# Substitutions in a minibinder against a lipoprotein

The target is a lipoprotein, or possibly one domain of it.

Target sequence: MKQIKLWLAILPFAVIACSDETTEGKIENTNTSKASKEETTGPSNPENPYDAAGNFYSKILDILDTDGLELNSVEHAAAMIDSIADTYPELDGMTNDAVLHQRIHQLTSIVGSEATMDDILLSSILGQKARTSLMQLESLLTLHADDPYQTFYAQIVSYEQDVQANSSLSAADKQMLLTTSSVVRYSTERKRKDKDWETSVTRIAQTVFASEQNVVLGLKMAAAVGICQKHGVLE

Starting binder: NAEEIKKKLEKIKKYMSKKKYKKVVKTFNEVIDLINNSQIKRYIKRGAKRFDKASESKKKKIVSRFIKALEYLLEEEEQQQQ

This is the structural model for those sequences.
């Protein structure tokens, strides 16, 4: 019952899952506690209005990316993700059009894709300034590939602040960039903990572009591509 | 346990067609007891909770996708020779 009020107070634009309310006491702290500090070291970024994308991407994968679970097809991964996502009421408000089962051919194409960032930008609807911004995000991942996660995380948070402040970017372009960067923050943390996690920023961007502004579809597609690539599932 | 889970899924389909939603929830809980993987248990438990509180149209969606997902999971286990 109390969860609904905290839900609405956090973000006005997107369905943002509250944290599990584990630390949301009624005490009006100034957020200087050690718990606040540890929360800001990643992977979440509450200042990104689309951080629910990465958050639920990660929660879905915490179910799927478990020892002993074998996925033999893209269709199986899609079915599991659709069903797992149904268990999160926070995702209900996004759309009924976020059904992976209707996107199997598209998912299969992305899982096996070797398209470069340049290739996907040429076919994207992003404006030129947004294309430049996405290339900057890719560069940050490359530059910090061998750095501690916290170093990369700080750079991505700074990137997200810059995107939000950039008046030259359309609202639609900001949504695509910030959805992509949110998923990248969580995907990169997963890669640091699991050497077999191979999803690239390019594949994540490709899934967000394929989702046509549907944040829930985008996070589902990114989860599907990632788990299929980890398991070597191409069909 | 795979055959027993399959029987529970068939019961869920039957109870859904008869709109016996409390029996659907009970059967979800019986499936949970047959699952050894803690992450899959959490998923099913959350699903049963969502089903119980959901509107009738949402109940149908949750169950339809749940059954499809678990039928795939059971098929994958059998193909691994289990």
């Amino acid at each position: 019952m109390k969860q609904i009020k905290l839900w609405l107070a956090i973000l006005p634009f997107a369905v943002i899952a509250c944290s599990d309310e584990t630390t949301e006491g009624k005490i009006e702290n100034t957020n200087t506690s050690k718990a606040s500090k540890e929360e800001t070291t990643g992977p979440s970024n509450p200042e990104n209005p689309y951080d629910a994308a990465g958050n639920f991407y990660s929660k879905i994968l915490d179910i799927l990316d478990t020892d002993g679970l074998e996925l033999n097809s893209v269709e199986h991964a899609a079915a599991m993700i659709d069903s797992i996502a149904d268990t999160y009421p926070e995702l209900d408000g996004m759309t009924n059009d976020a059904v992976l089962h209707q996107r199997i051919h598209q998912l299969t194409s992305i899982v096996g894709s070797e398209a470069t960032m340049d290739d996907i930008l040429l076919s994207s609807i992003l404006g030129q300034k947004a294309r430049t911004s996405l290339m900057q995000l890719e560069s940050l991942l490359t530059l910090h590939a061998d750095d501690p996660y916290q170093t990369f995380y700080a750079q991505i948070v700074s990137y997200e602040q810059d995107v939000q402040a950039n008046s030259s970017l359309s609202a639609a372009d900001k949504q695509m960039l910030l959805t992509t960067s949110s998923v990248v923050r969580y995907s990169t943390e997963r890669k640091r903990k699991d050497k077999d996690w191979e999803t690239s920023v390019t594949r994540i961007a490709q899934t967000v572009f394929a989702s046509e502004q549907n944040v829930v579809l985008g996070l589902k597609m990114a989860a599907a591509v990632g788990i299929c690539q980890k398991h070597g599932v191409l069909e | 346990n795979a055959e027993e889970i399959k029987k529970k899924l068939e019961k869920i389909k039957k109870y859904m067609s008869k709109k016996k939603y409390k029996k659907v929830v009970k059967t979800f809980n019986e499936v949970i007891d047959l699952i050894n993987n803690s992450q899959i248990k959490r998923y099913i438990k959350r699903g049963a909770k969502r089903f119980d509180k959901a509107s009738e149209s949402k109940k149908k969606k949750i169950v339809s996708r749940f059954i499809k997902a678990l039928e795939y999971l059971l098929e994958e286990e059998e193909q691994q020779q289990q």

Every structure and binding change described here is a computational prediction, unconfirmed by measurement.

## Step 1: I62V

The binder's I62, in helix 4, only grazes the target's D86. After I62V, predicted binding deteriorates sharply, and the complex cannot be modelled reliably. So faint a contact does not explain the loss. I62 stays.

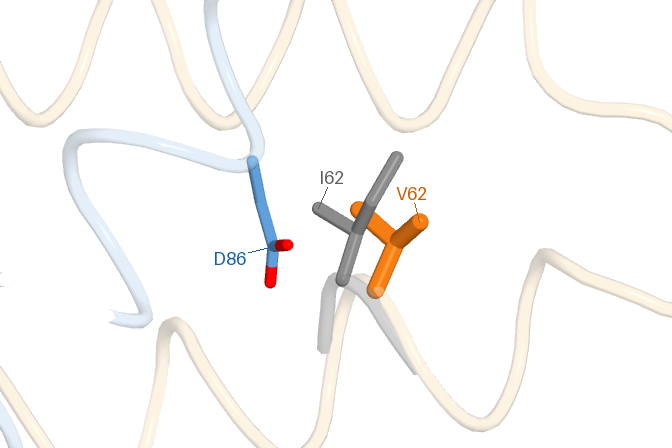
I62V overlaid on the earlier pose near D86, with the old side chain gray, the new one orange and target residues blue. Only one of the repeated predictions is pictured each time, with dashes for its possible hydrogen bonds; a bond that most other predictions lack is treated as absent in the text.

## Step 2: N37T

The binder's loop residue N37 hydrogen-bonds to the backbone of the target's D67. In the N37T variant, predicted recognition about equals that of the best design so far. Threonine just brushes the target's T66, suggesting that the backbone bond is dispensable here. The substitution is not kept.

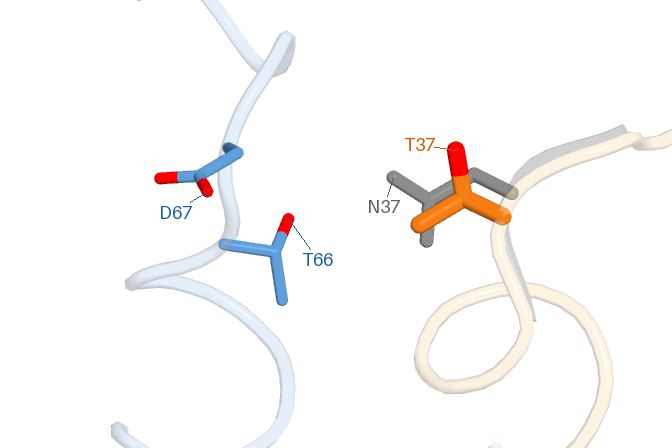
N37T with the target's T66 and D67.

## Step 3: R65Q

In binder helix 4, R65 rests against the target's S83 and forms a salt bridge with D86, while lying near the like-charged K220. For R65Q, the prediction is greatly weakened binding, with no dependable placement on the target. Glutamine may suit D86 poorly, though lost charge need not be the cause. R65 remains.

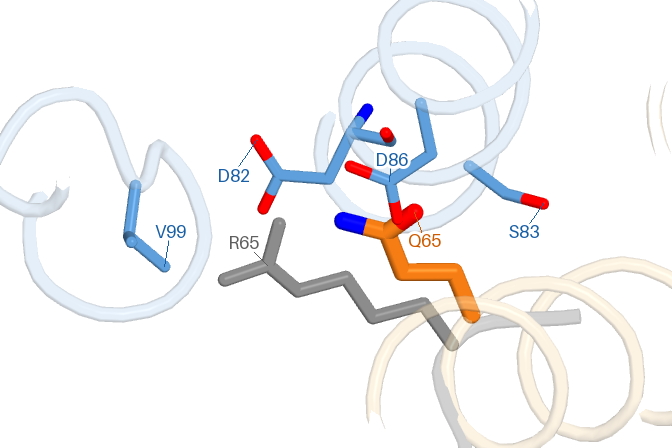
R65Q overlaid on the earlier pose, with the target's D82, S83, D86 and V99.

## Step 4: R50K

From binder helix 3, R50 hydrogen-bonds to the target's D86 backbone, lies against T87 and P89, and makes a salt bridge with D92. Once R50K is in the sequence, expected affinity is much lower, and the binding mode becomes uncertain. Lysine keeps the charge, so arginine's reach and broad hydrogen-bonding tip probably matter. R50 stays.

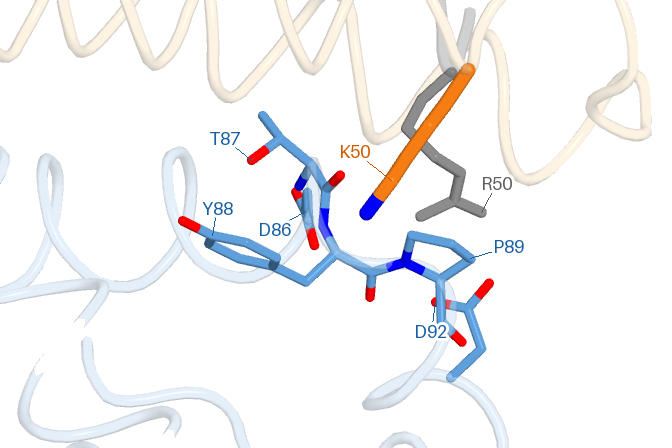
R50K overlaid on the earlier pose, with the target's D86, T87, P89 and D92.

## Step 5: L73T

L73, in binder helix 4, leans on the target's L69. The L73T variant's predicted binding far outperforms the best design so far. Threonine still touches L69 and adds a hydrogen bond to the target's H76. A small side chain with a hydroxyl seems to suit this partly polar spot better than a purely hydrophobic one. L73T is carried forward.

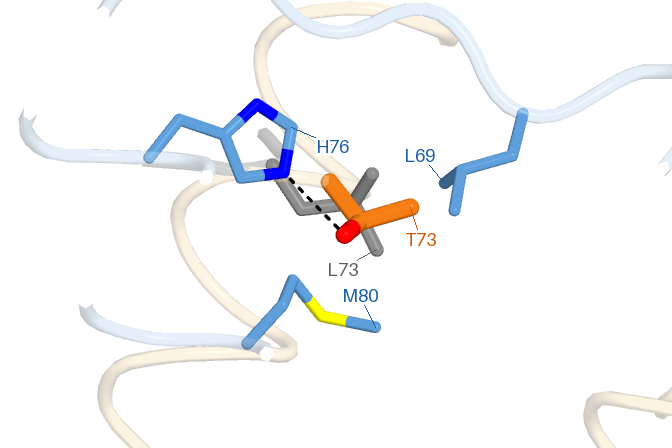
L73T with the target's L69, H76 and M80.

## Step 6: E76A

A turn further along the binder helix, E76 sits against the target's N72. Modelled binding after E76A improves. The binder repositions, A76 contacts the target's E70 and N72, and the binder's Q79 gains a hydrogen bond to N72. Removing a long, negative side chain near the acidic E70 may allow a better fit. E76A joins L73T.

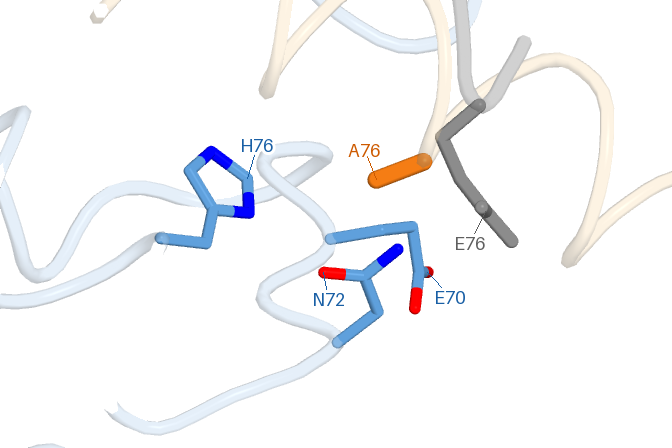
E76A with the target's E70, N72 and H76.

## Step 7: Q80A

Near the end of binder helix 4, Q80 lies against the target's E70. In the Q80A variant, predicted recognition is far poorer than in the best design so far.

Alanine still touches E70, but the binder moves. Its K8, T27 and V31 pick up contacts with the target's L8 or I16, while its N37 loses hydrogen bonds to T66 and D67, and its Q39 leaves I63. Glutamine may help hold the binder in register, so it stays.

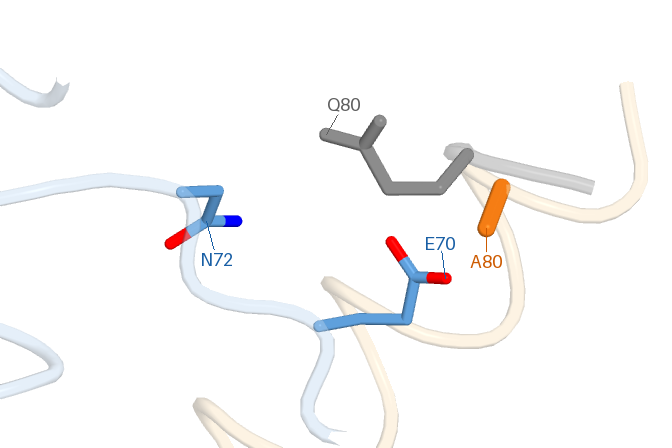
Q80A with the target's E70 and N72.

## Step 8: G47T

G47, in binder helix 3, makes only glancing contact with the target's T87. The prediction for G47T is essentially unchanged binding. Threonine's contact is just as faint, suggesting spare room with little to gain. G47 is retained.

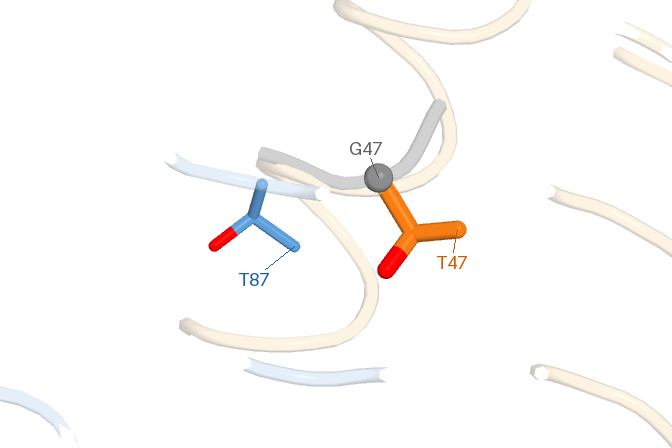
G47T with the target's T87.

## Step 9: R50A

The binder's R50 still engages the target's D86 backbone, T87, P89 and D92. With R50A in place, expected affinity is much lower.

Alanine reaches only T87, and the binder shifts. Its N37 and Q39 lose their hold on the target's T66, D67 and I63, and its R65 moves near the like-charged K220. Together with R50K, this suggests that arginine anchors the interface through shape as well as charge. R50 stays.

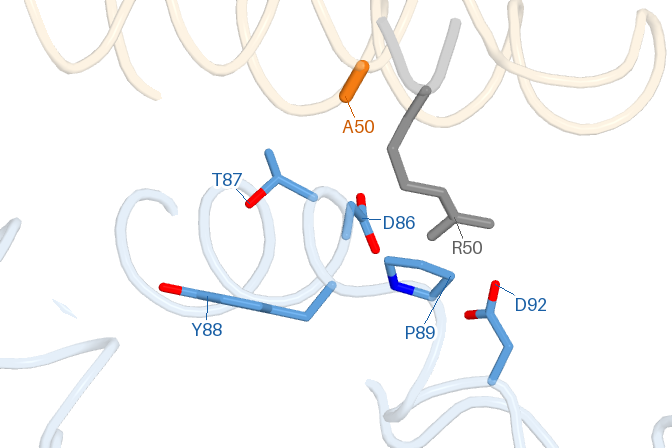
R50A with the target's D86, T87, P89 and D92.

## Step 10: N37I

The binder's N37 now hydrogen-bonds to both the target's T66 and the D67 backbone. The N37I variant's predicted binding falls far below the best design so far, and no trustworthy complex emerges. Threonine was tolerated in the starting design, so this loop may need a small polar residue more than any particular bond. N37 remains.

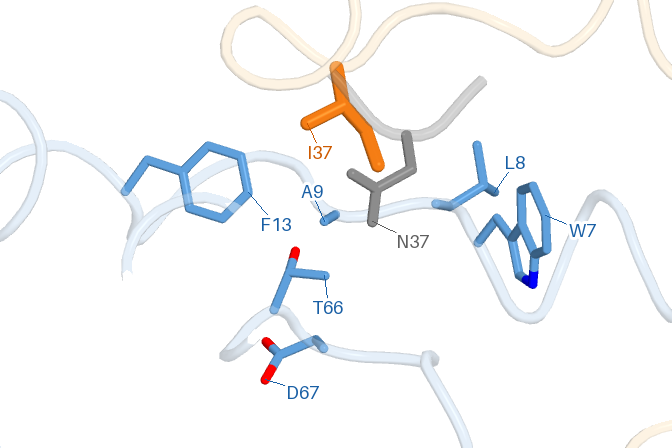
N37I overlaid on the earlier pose, with target residues including T66 and D67.

## Step 11: R65S

The binder's R65 still touches the target's S83 and pairs with D86. Computed binding after R65S remains comparable. Serine keeps the S83 contact and hydrogen-bonds to D86, while the binder's K61 takes over the salt bridge.

A charge at this position thus appears optional. Perhaps serine leaves room for K61 where glutamine did not, though R65Q was tried in the starting design. R65S is not adopted.

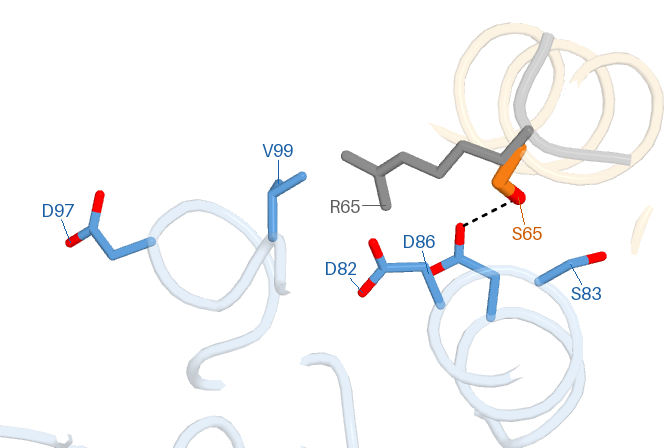
R65S with target residues including S83 and D86.

## Step 12: Y43I

In binder helix 3, Y43 nestles against the target's I63, S83, I84 and T87, and hydrogen-bonds to S83. In the Y43I variant, predicted recognition is much poorer.

Isoleucine touches the target's M80, S83 and I84 but gives up I63, T87 and the hydrogen bond. The binder's N37 also loses its bonds, and new contacts from its R46 and R65 do not appear to compensate. This partly hydrophobic patch probably needs both the broad ring and its hydroxyl. Y43 stays.

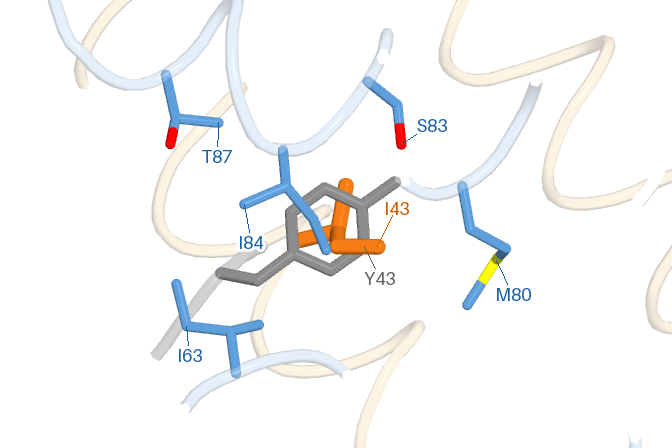
Y43I with the target's I63, M80, S83, I84 and T87.

## Step 13: Q39K

Q39, early in binder helix 3, rests on the target's I63 and T66. For Q39K, predicted binding is about unchanged. Lysine keeps I63 and trades T66 for a hydrogen bond to the target's D62 backbone, apparently an even exchange. Q39 is retained.

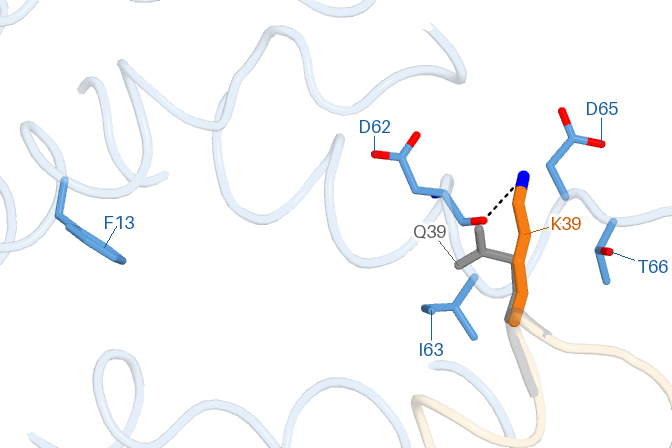
Q39K with target residues including D62, I63 and T66.

## Step 14: E77Q

E77, in binder helix 4, skims the target's G68. Once E77Q is in the sequence, expected affinity is much the same. Glutamine makes no lasting contact, although the binder's R46 gains a hydrogen bond to the target's T87 backbone. Position 77 seems peripheral, and the substitution is dropped.

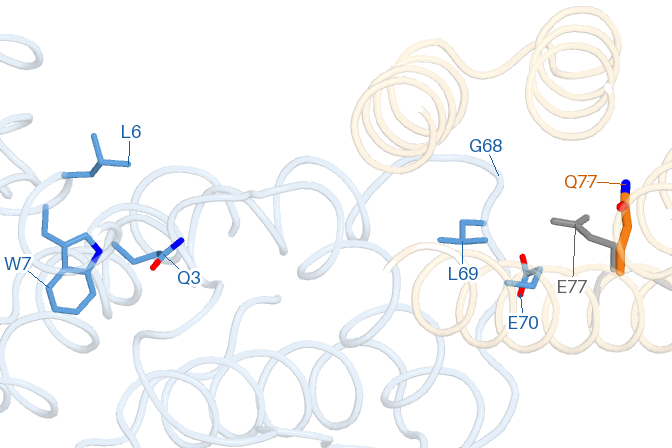
E77Q with target residues including G68, L69 and E70.

## Step 15: Q81A

Q81, at the tip of binder helix 4, has no consistent partner on the target. The Q81A variant's predicted binding parallels the best design so far. Alanine finds no partner either, and the binder's Y72 loses its hydrogen bond to the target's E75 at little apparent cost. Q81 stays.

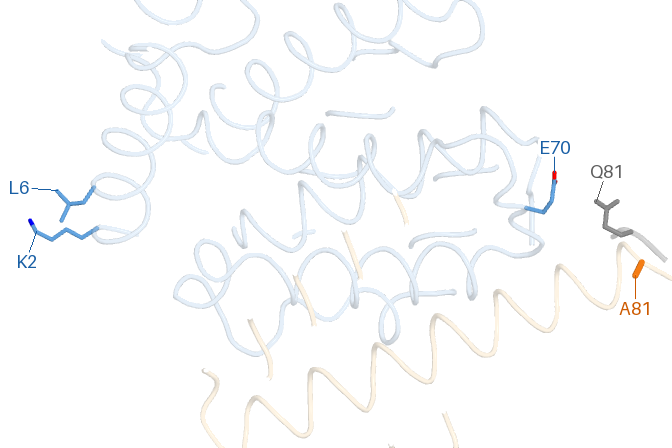
Q81A with the target's K2, L6 and E70.

## The final design

The best design overall carries L73T and E76A. It is predicted to bind far better than the start, with a confidently modelled interface.

Final binder: NAEEIKKKLEKIKKYMSKKKYKKVVKTFNEVIDLINNSQIKRYIKRGAKRFDKASESKKKKIVSRFIKALEYTLEAEEQQQQ

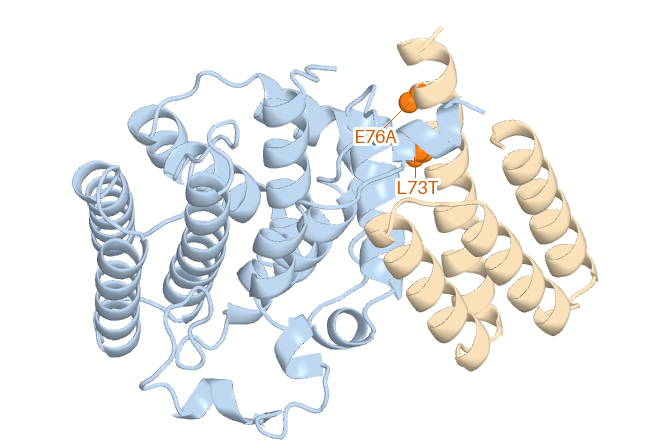
The final complex, with the target pale blue, the binder pale orange and the L73T and E76A side chains as orange spheres.

## What this target wants

On binder helix 3, the predictions favor tyrosine at 43, spanning the target's I63, S83, I84 and T87, and arginine at 50, reaching from the D86 backbone to D92. In the preceding loop, they favor a small polar residue at 37.

On helix 4, they favor threonine at 73 to bond with the target's H76, alanine at 76 beside E70 and N72, and glutamine at 80 against E70. Arginine or serine at 65 can serve the target's D86. The binder's R46, K58, K68, A69, Y72 and Q79 also make contact but were never varied, while positions 39, 47, 77 and 81 tolerate the substitutions tried.

The predictions argue against isoleucine at binder positions 37 or 43, lysine or alanine at 50, glutamine at 65 and alanine at 80. They also favor keeping I62, where even valine is costly despite how little the position touches the target.